Researcher: The surface our minibinder covers spans loops, strands and helices of a bacterial Nudix hydrolase domain-containing protein.

The target is MPGKITKEKVLCYVVRDGRLLVFRHTDYSYEEVGIQVPAGSIRPGETPEVAALREAREETGLHDFKIVRKLGESEYDITPYRFEVQRRHVFHLELTEPTAERWTSQEDHDGEQEPTRFECFWIPLEAAHILQSGQGALLGRLLDCHSAWSRQHEEAADLPSLECDHGR

The starting binder is QPYYYYPGESEARRKAEVRLLKLIKEGKVTKKSVLETLEIGLKQKNLPPDNRKTIEKLYEKVKKMPN

Predicted complex (target, then binder):
């Protein structure tokens, strides 16, 4: 769109055992700020892959993420909140370290502003209807690839060409 | 090419609903955990109206499921 600013963003679907990692801002009620997946701006000189791993680490306080694959790109027009379009690079990530079912984390912004505080938790992947701000736009690609839940139930024969490299 | 429209959030929600109801019937995910998740979603004020309606319908469907 002529005149609108395009911001380059990443968005991370972190999936484990059929569940999706989400968070809220603990300084706000659910009524004020909704449920999100790890996401943020790509920094100058940073690849989308590096940004995705960085944002996942910063917002969860966890470290052992791997990119399974890039699911694609989407655009999300946030007018009228700002006169901008977000180009979202969306990734499927896996997490290899243990977690609690619910935990807190914070992003310190290198001391340049007040910390942002999060509460992270897991939801059933198929209940991600609750994501705000169009963050579920590429979930269909993830659901098509993420047959691990169905595979555990129905055996591997029911996972034809939907194999995603999510277990390595 | 441009991602102004994607098959998108509505279709993903439909696929997720079908899979979710199946998983509940098969005991792979608990009814309780799904209802708690959907209740969190319904507390959000900035939820788009059509998304809210979808979650409300799904909540009622799950609530009516056995067990």
């Amino acid at each position: 769109m002529p005149g609108k600013i395009t911001k380059e963003k990443v968005l991370c679907y972190v999936v484990r055992d059929g569940r999706l990692l989400v968070f809220r801002h603990t300084d706000y009620s659910y009524e004020e700020v909704g449920i999100q997946v790890p996401a943020g701006s790509i920094r100058p000189g940073e690849t989308p892959e590096v940004a995705a791993l960085r944002e996942a680490r910063e917002e969860t306080g966890l470290h052992d993420f791997k990119i399974v694959r890039k699911l694609g790109e989407s655009e999300y027009d946030i007018t009228p909140y700002r006169f901008e379009v977000q180009r979202r690079h969306v990734f499927h990530l896996e997490l290899t370290e243990p977690t609690a079912e619910r935990w807190t984390s914070q992003e310190d912004h290198d001391g340049e502003q007040e910390p942002t505080r999060f509460e992270c938790f897991w939801i059933p992947l198929e209940a991600a209807h609750i994501l705000q701000s169009g963050q579920g736009a590429l979930l269909g690609r993830l659901l098509d690839c993420h047959s691990a839940w169905s595979r555990q139930h129905e055996e591997a024969a029911d996972l034809p060409s939907l194999e995603c490299d999510h277990g390595r | 090419q441009p991602y102004y429209y994607y098959p998108g959030e509505s279709e993903a929600r439909r696929k997720a609903e079908v899979r979710l109801l199946k998983l509940i019937k098969e005991g792979k995910v608990t009814k309780k955990s799904v209802l708690e998740t959907l209740e969190i979603g319904l507390k959000q004020k900035n939820l788009p109206p059509d998304n809210r309606k979808t979650i409300e319908k799904l909540y009622e469907k799950v609530k009516k499921m056995p067990n």

What holds them together?

Modeller: The binder's first helix lies along target residues Glu126 to Asp144, while its second helix and the following loop meet target Tyr30 to Ile35. All structures and outcomes here are computed predictions, not measurements.

Researcher: The first round puts serine in place of Ala12 and histidine in place of Gln44. In the first helix, Ala12 grazes target Gly136, Gly140 and Leu143. Loop residue Gln44 touches target Gly34 and hydrogen-bonds to the Ile35 and Ile130 backbones.

Modeller: The pair outperforms the start in silico and becomes the current lead. Ser12 hydrogen-bonds to the backbone of target Ala137 and Gly140, and His44 rests on target Val33 and Gly34. The added hydroxyl or the ring could be responsible.

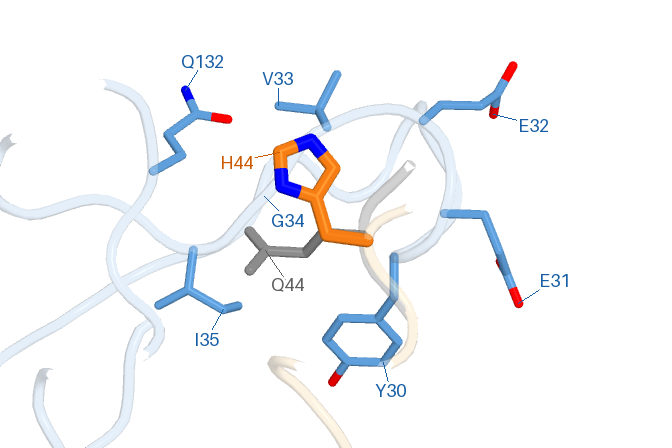
Histidine (orange) in place of Gln44 (gray), with target residues including Val33 and Gly34 in blue. Only one of the repeated predictions is pictured each time, with dashes for its possible hydrogen bonds; the text follows the consensus of the predictions, so the two can differ.

Researcher: What about arginine in place of Tyr6 and serine in place of Leu23? Tyr6, in the opening loop, lies against target Ser74, Tyr76, Gly134 and Ala137; Leu23, in the first helix, against target Glu126.

Modeller: A large predicted loss, so neither is kept. Arg6 only brushes target Glu75, and Ser23 scarcely reaches Glu126. Both substitutions probably give up useful packing.

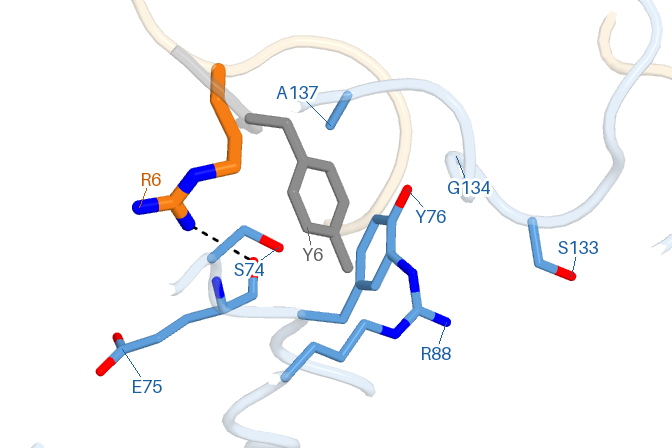
Arginine in place of Tyr6, near target Ser74, Glu75 and Tyr76.

Researcher: And aspartate in place of that same Tyr6, with glycine in place of His44, which covers target Val33 and Gly34?

Modeller: This underperforms the current lead badly in silico. The binder shifts, Asp6 has no lasting contact, and Gly44 just skims target Tyr30. Removing both rings likely loosens two separate anchors.

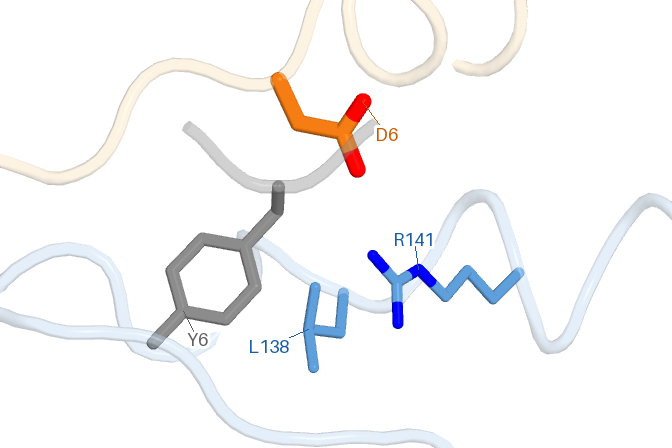
Aspartate in place of Tyr6, the old binder overlaid on the new pose, near target Leu138 and Arg141.

Researcher: Next come tyrosine in place of Glu9, which meets target Gly134 and Ala137 from the first helix, and alanine in place of Thr54, which grazes target His129 from the third.

Modeller: That brings a predicted gain, and both join the current lead. Tyr9 packs against target His129, Gly136 and Ala137 and hydrogen-bonds to the His129 backbone, while binder Ser12 now bonds to His129 too. Ala54 makes no steady contact, so tyrosine seems the likelier cause, though it isn't isolated.

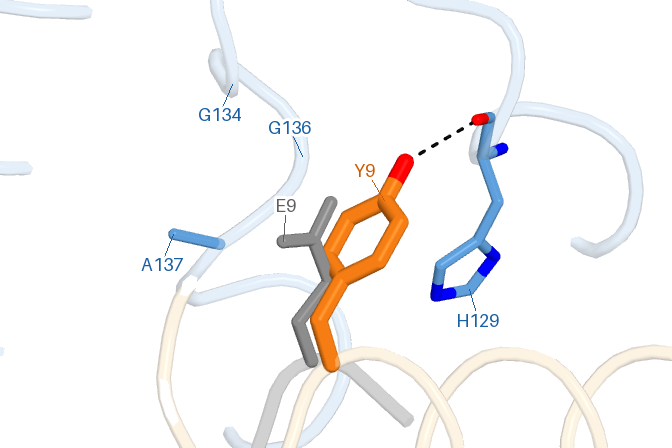
Tyrosine in place of Glu9, beside target His129, Gly136 and Ala137.

Researcher: How about serine in place of Thr37 and glutamate in place of His44? Thr37, in the second helix, contacts target Ile123, Pro124, Ala127 and Ile130; His44 now touches target Val33, Gly34 and Gln132.

Modeller: The predicted loss is large, and the binder cannot be placed reliably. Serine might miss threonine's methyl on that nonpolar patch, or target Glu31 and Glu32 might repel glutamate.

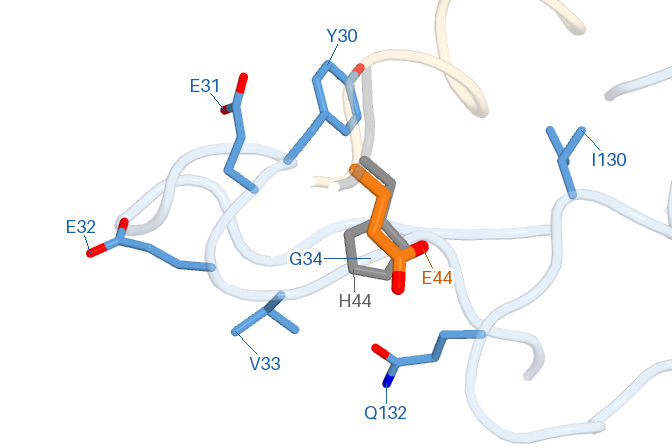
Glutamate in place of His44, near target Glu31, Glu32 and Gly34.

Researcher: Suppose we take phenylalanine in place of Tyr9, the partner of target His129, and glutamine in place of His44, beside target Gly34.

Modeller: In silico it underperforms by a wide margin. The binder moves, and Gln44 regains its original hydrogen bonds. Phe9 still touches His129 but cannot bond to its backbone, suggesting the hydroxyl matters, although losing histidine may also hurt.

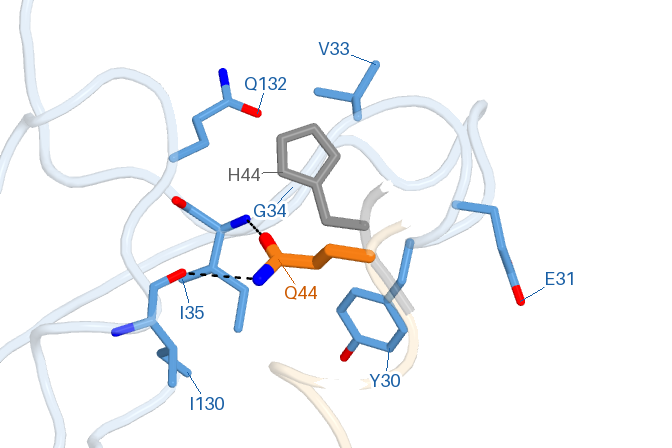
Glutamine in place of His44, near target Gly34, Ile35 and Ile130.

Researcher: What about arginine in place of Lys43, which meets target Tyr30 from the second helix, and tyrosine in place of His44, over target Val33, Gly34 and Gln132?

Modeller: Together they outperform the current lead in silico and are carried forward. Arg43 adds a salt bridge to target Glu31. Tyr44 extends the packing to target Glu32 and hydrogen-bonds to Gln132. Charge pairing and a broader ring both plausibly suit this acidic loop.

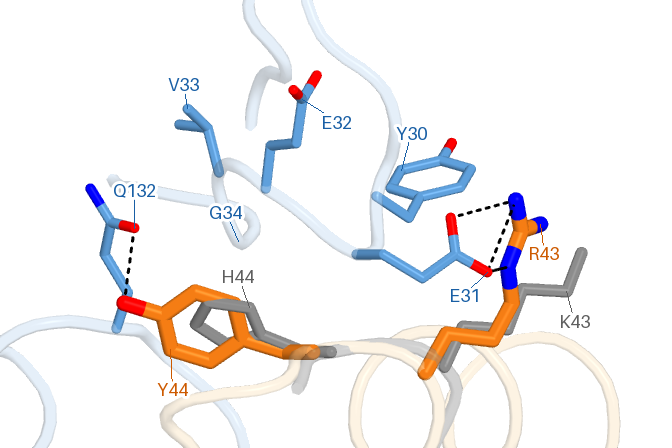
Tyrosine in place of His44 and arginine in place of Lys43, with target Tyr30, Glu31, Glu32 and Gln132.

Researcher: Then glutamine in place of Ala16, against target Glu126 in the first helix, and isoleucine in place of loop residue Leu47, which brushes target Ile130?

Modeller: They give a large predicted loss. Ile47 loses touch. Gln16 gains hydrogen bonds to the backbone of target His129 and Gly136, but the binder shifts and its Tyr9 leaves His129. The longer side chain may crowd out a better interaction.

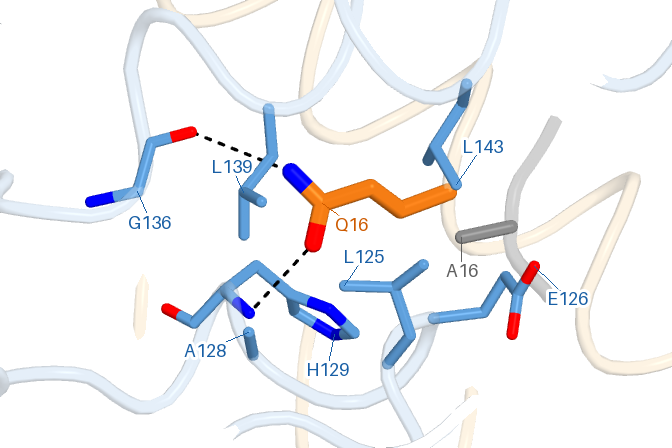
Glutamine in place of Ala16, among target Glu126, His129, Gly136 and Leu143.

Researcher: Consider two loop substitutions: alanine in place of Val29, which touches target Pro124, and aspartate in place of Lys45, which pairs backbone to backbone with target Glu31.

Modeller: The variant underperforms heavily in silico. The pose changes and Ala29 no longer reaches Pro124. Asp45 keeps the backbone bond but brings negative charge beside Glu31, which is probably unfavorable.

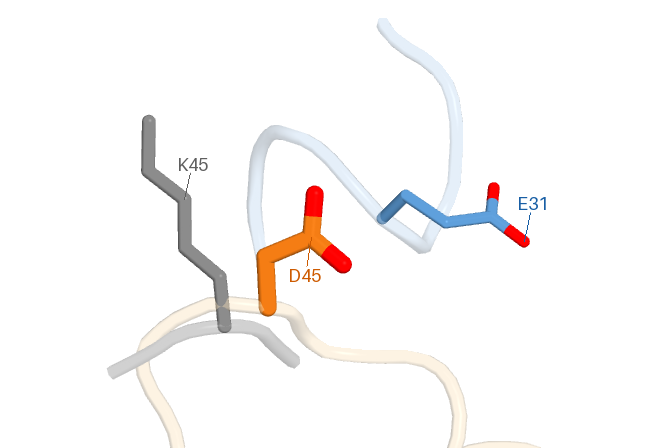
Aspartate in place of Lys45, beside target Glu31.

Researcher: And phenylalanine in place of Leu23, on target Glu126, with lysine in place of Ile55, which meets target Ile130 from the third helix?

Modeller: Another large predicted loss, with no trustworthy binding arrangement. Charge may disrupt the isoleucine pairing, or the ring may fit poorly, but there are no contacts to judge by.

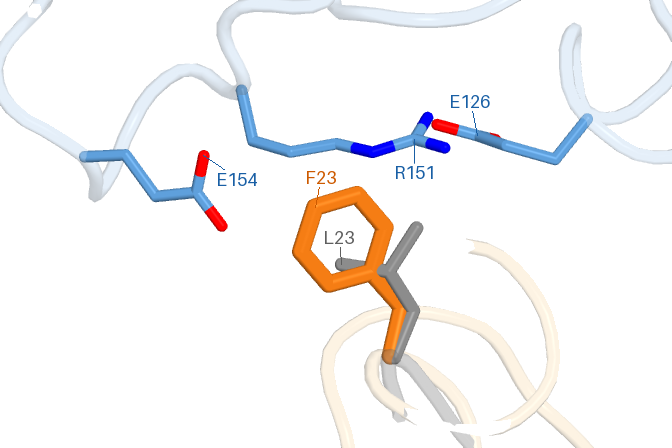
Phenylalanine in place of Leu23, overlaid on the earlier pose, near target Glu126, Arg151 and Glu154.

Researcher: What if phenylalanine in place of Leu23 comes with glutamine in place of Pro2? That opening-loop proline touches target Tyr81, and its backbone bonds to target Tyr76.

Modeller: This also underperforms severely in silico. Phe23 still meets Glu126, but Gln2 detaches, and binder Tyr9 and Ser12 lose their bonds to target His129. Proline's rigidity may help, though phenylalanine remains a suspect.

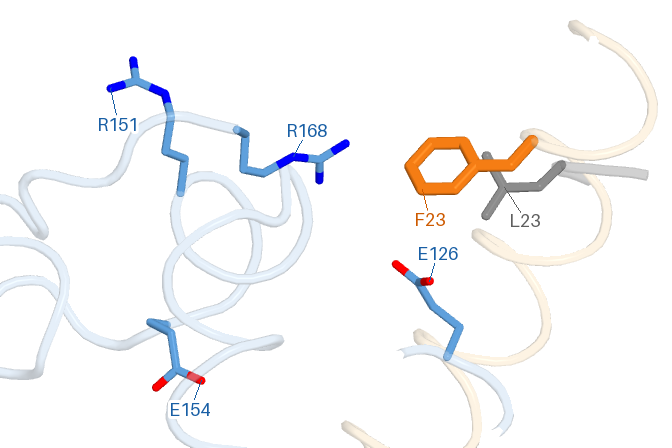
Phenylalanine in place of Leu23, near target Glu126 and Glu154.

Researcher: Now alanine in place of Ser12, which bonds to target His129, and again aspartate in place of Lys45, beside target Glu31?

Modeller: The result is a steep predicted loss. Ala12 cannot make that bond and merely grazes target Gly140. Asp45 retains its contacts, but repulsion could contribute again.

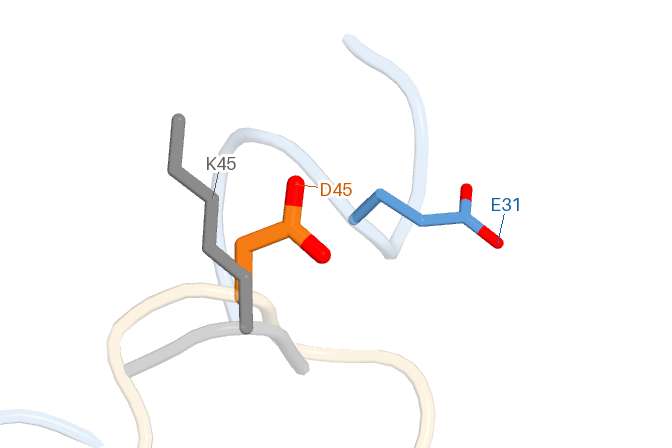
Aspartate in place of Lys45, next to target Glu31.

Researcher: How about glycine in place of Gln1, which has no stable contact, and isoleucine in place of Pro2, by target Tyr76 and Tyr81?

Modeller: In silico, that greatly underperforms the current lead. Neither new residue holds the target, despite salt bridges appearing elsewhere. A more flexible terminus may be harder to anchor.

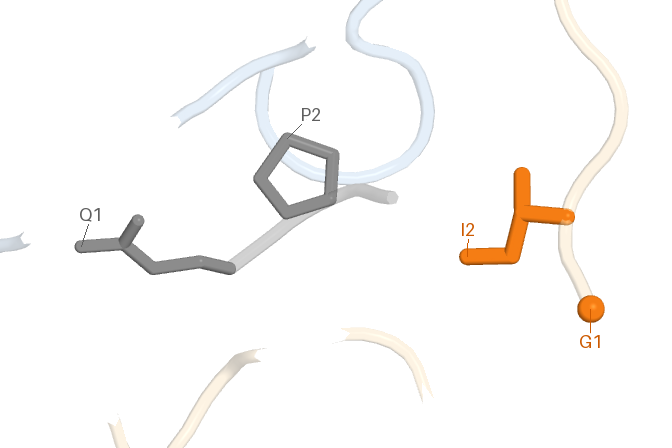
Isoleucine in place of Pro2 and glycine in place of Gln1, the old binder overlaid on the new pose, with no target residue near enough to draw.

Researcher: And alanine in place of Tyr9 with leucine in place of Ser12, where both old residues hydrogen-bond to target His129?

Modeller: A large predicted loss follows. The binder shifts, Ala9 loses contact, and Leu12 only skims target Gly140 and Asp144. Neither side chain can hydrogen-bond, which likely explains it.

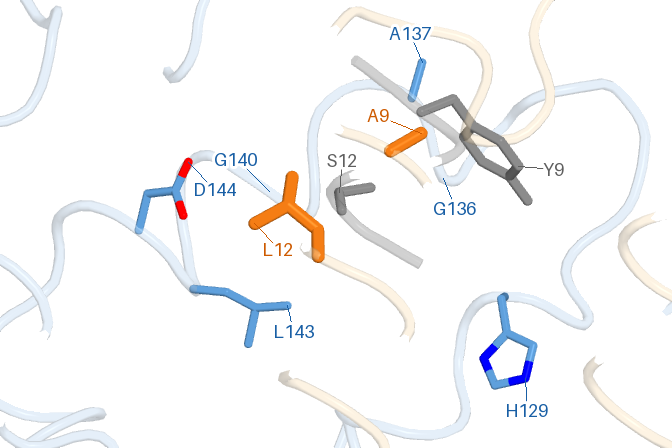
Leucine in place of Ser12 and alanine in place of Tyr9, near target His129, Gly140 and Asp144.

Researcher: What about tryptophan in place of Tyr9, on target His129 and Gly136, and arginine in place of Lys28, a loop residue salt-bridged to target Glu154?

Modeller: It underperforms sharply in silico. Trp9 hardly reaches His129, and Arg28 loses the bridge despite keeping the charge. Shape seems to matter beyond aromaticity or charge alone.

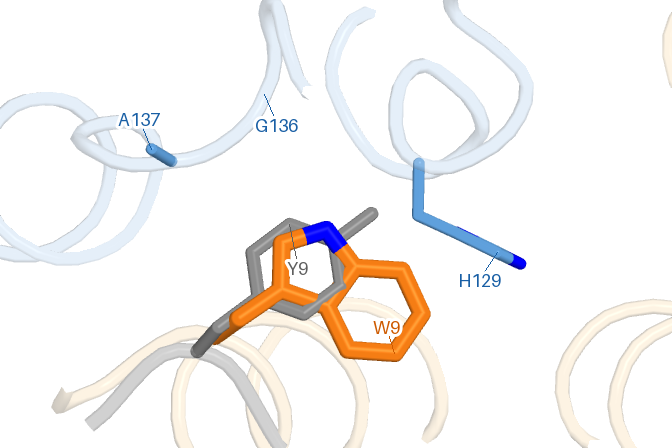
Tryptophan in place of Tyr9, near target His129, Gly136 and Ala137.

Researcher: Then tryptophan in place of Tyr4, which bonds to target Asp77 from the opening loop, and serine in place of Asn51, which bonds to the target's His129 backbone from the third helix?

Modeller: The prediction is essentially unchanged, so the current lead stays. Ser51 loses contact, but Trp4 settles on target Tyr76 and Gly134, and binder Tyr3 pairs with the Asp77 backbone. These may offset the lost bonds.

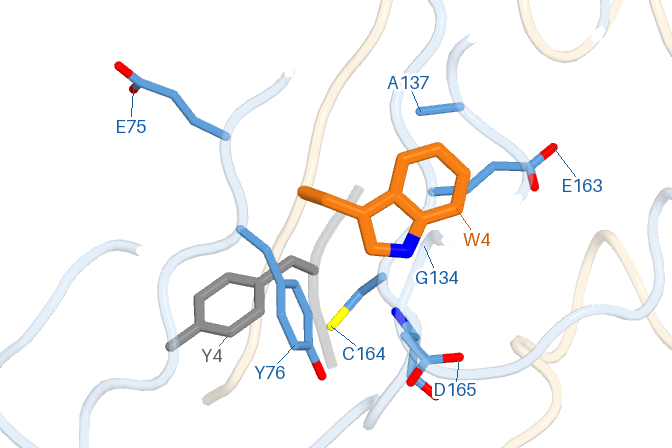
Tryptophan in place of Tyr4, near target Tyr76 and Gly134.

Researcher: Which design is best overall?

Modeller: The one from round seven, carrying Tyr9, Ser12, Arg43, Tyr44 and Ala54. It shows a large predicted gain over the start, with a confidently modelled interface.

Its sequence is QPYYYYPGYSESRRKAEVRLLKLIKEGKVTKKSVLETLEIGLRYKNLPPDNRKAIEKLYEKVKKMPN

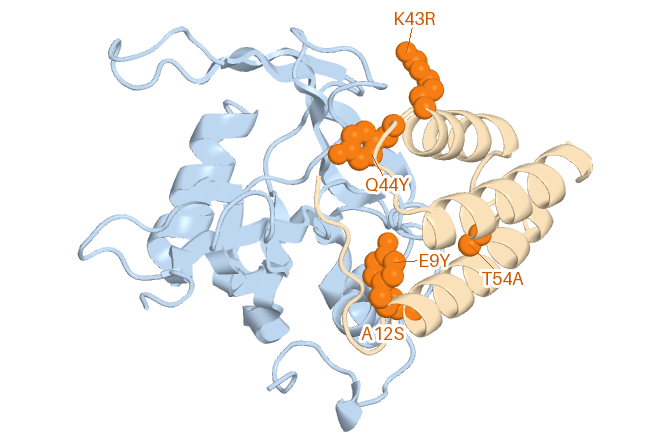
The final complex, target pale blue and binder pale orange, with side chains that differ from the start as orange spheres.

Researcher: So what does this target want from a binder?

Modeller: The predictions favor hydrogen bonds to target His129 from binder Tyr9 and a small Ser12, with compact Ala16 nearby. At the target's acidic loop, they favor positive side chains at binder positions 43 and 45 and tyrosine at 44. They also favor keeping binder Pro2 and Tyr6 against the strand around target Tyr76, and the packing of binder Leu23, Val29, Thr37 and Ile55. Binder positions 4 and 51 look more tolerant.

They disfavor acids near target Glu31, bulk at binder positions 12 and 16, and losing the ring at 6 or the tyrosine at 9. Since substitutions come in pairs, each single-position preference remains an inference.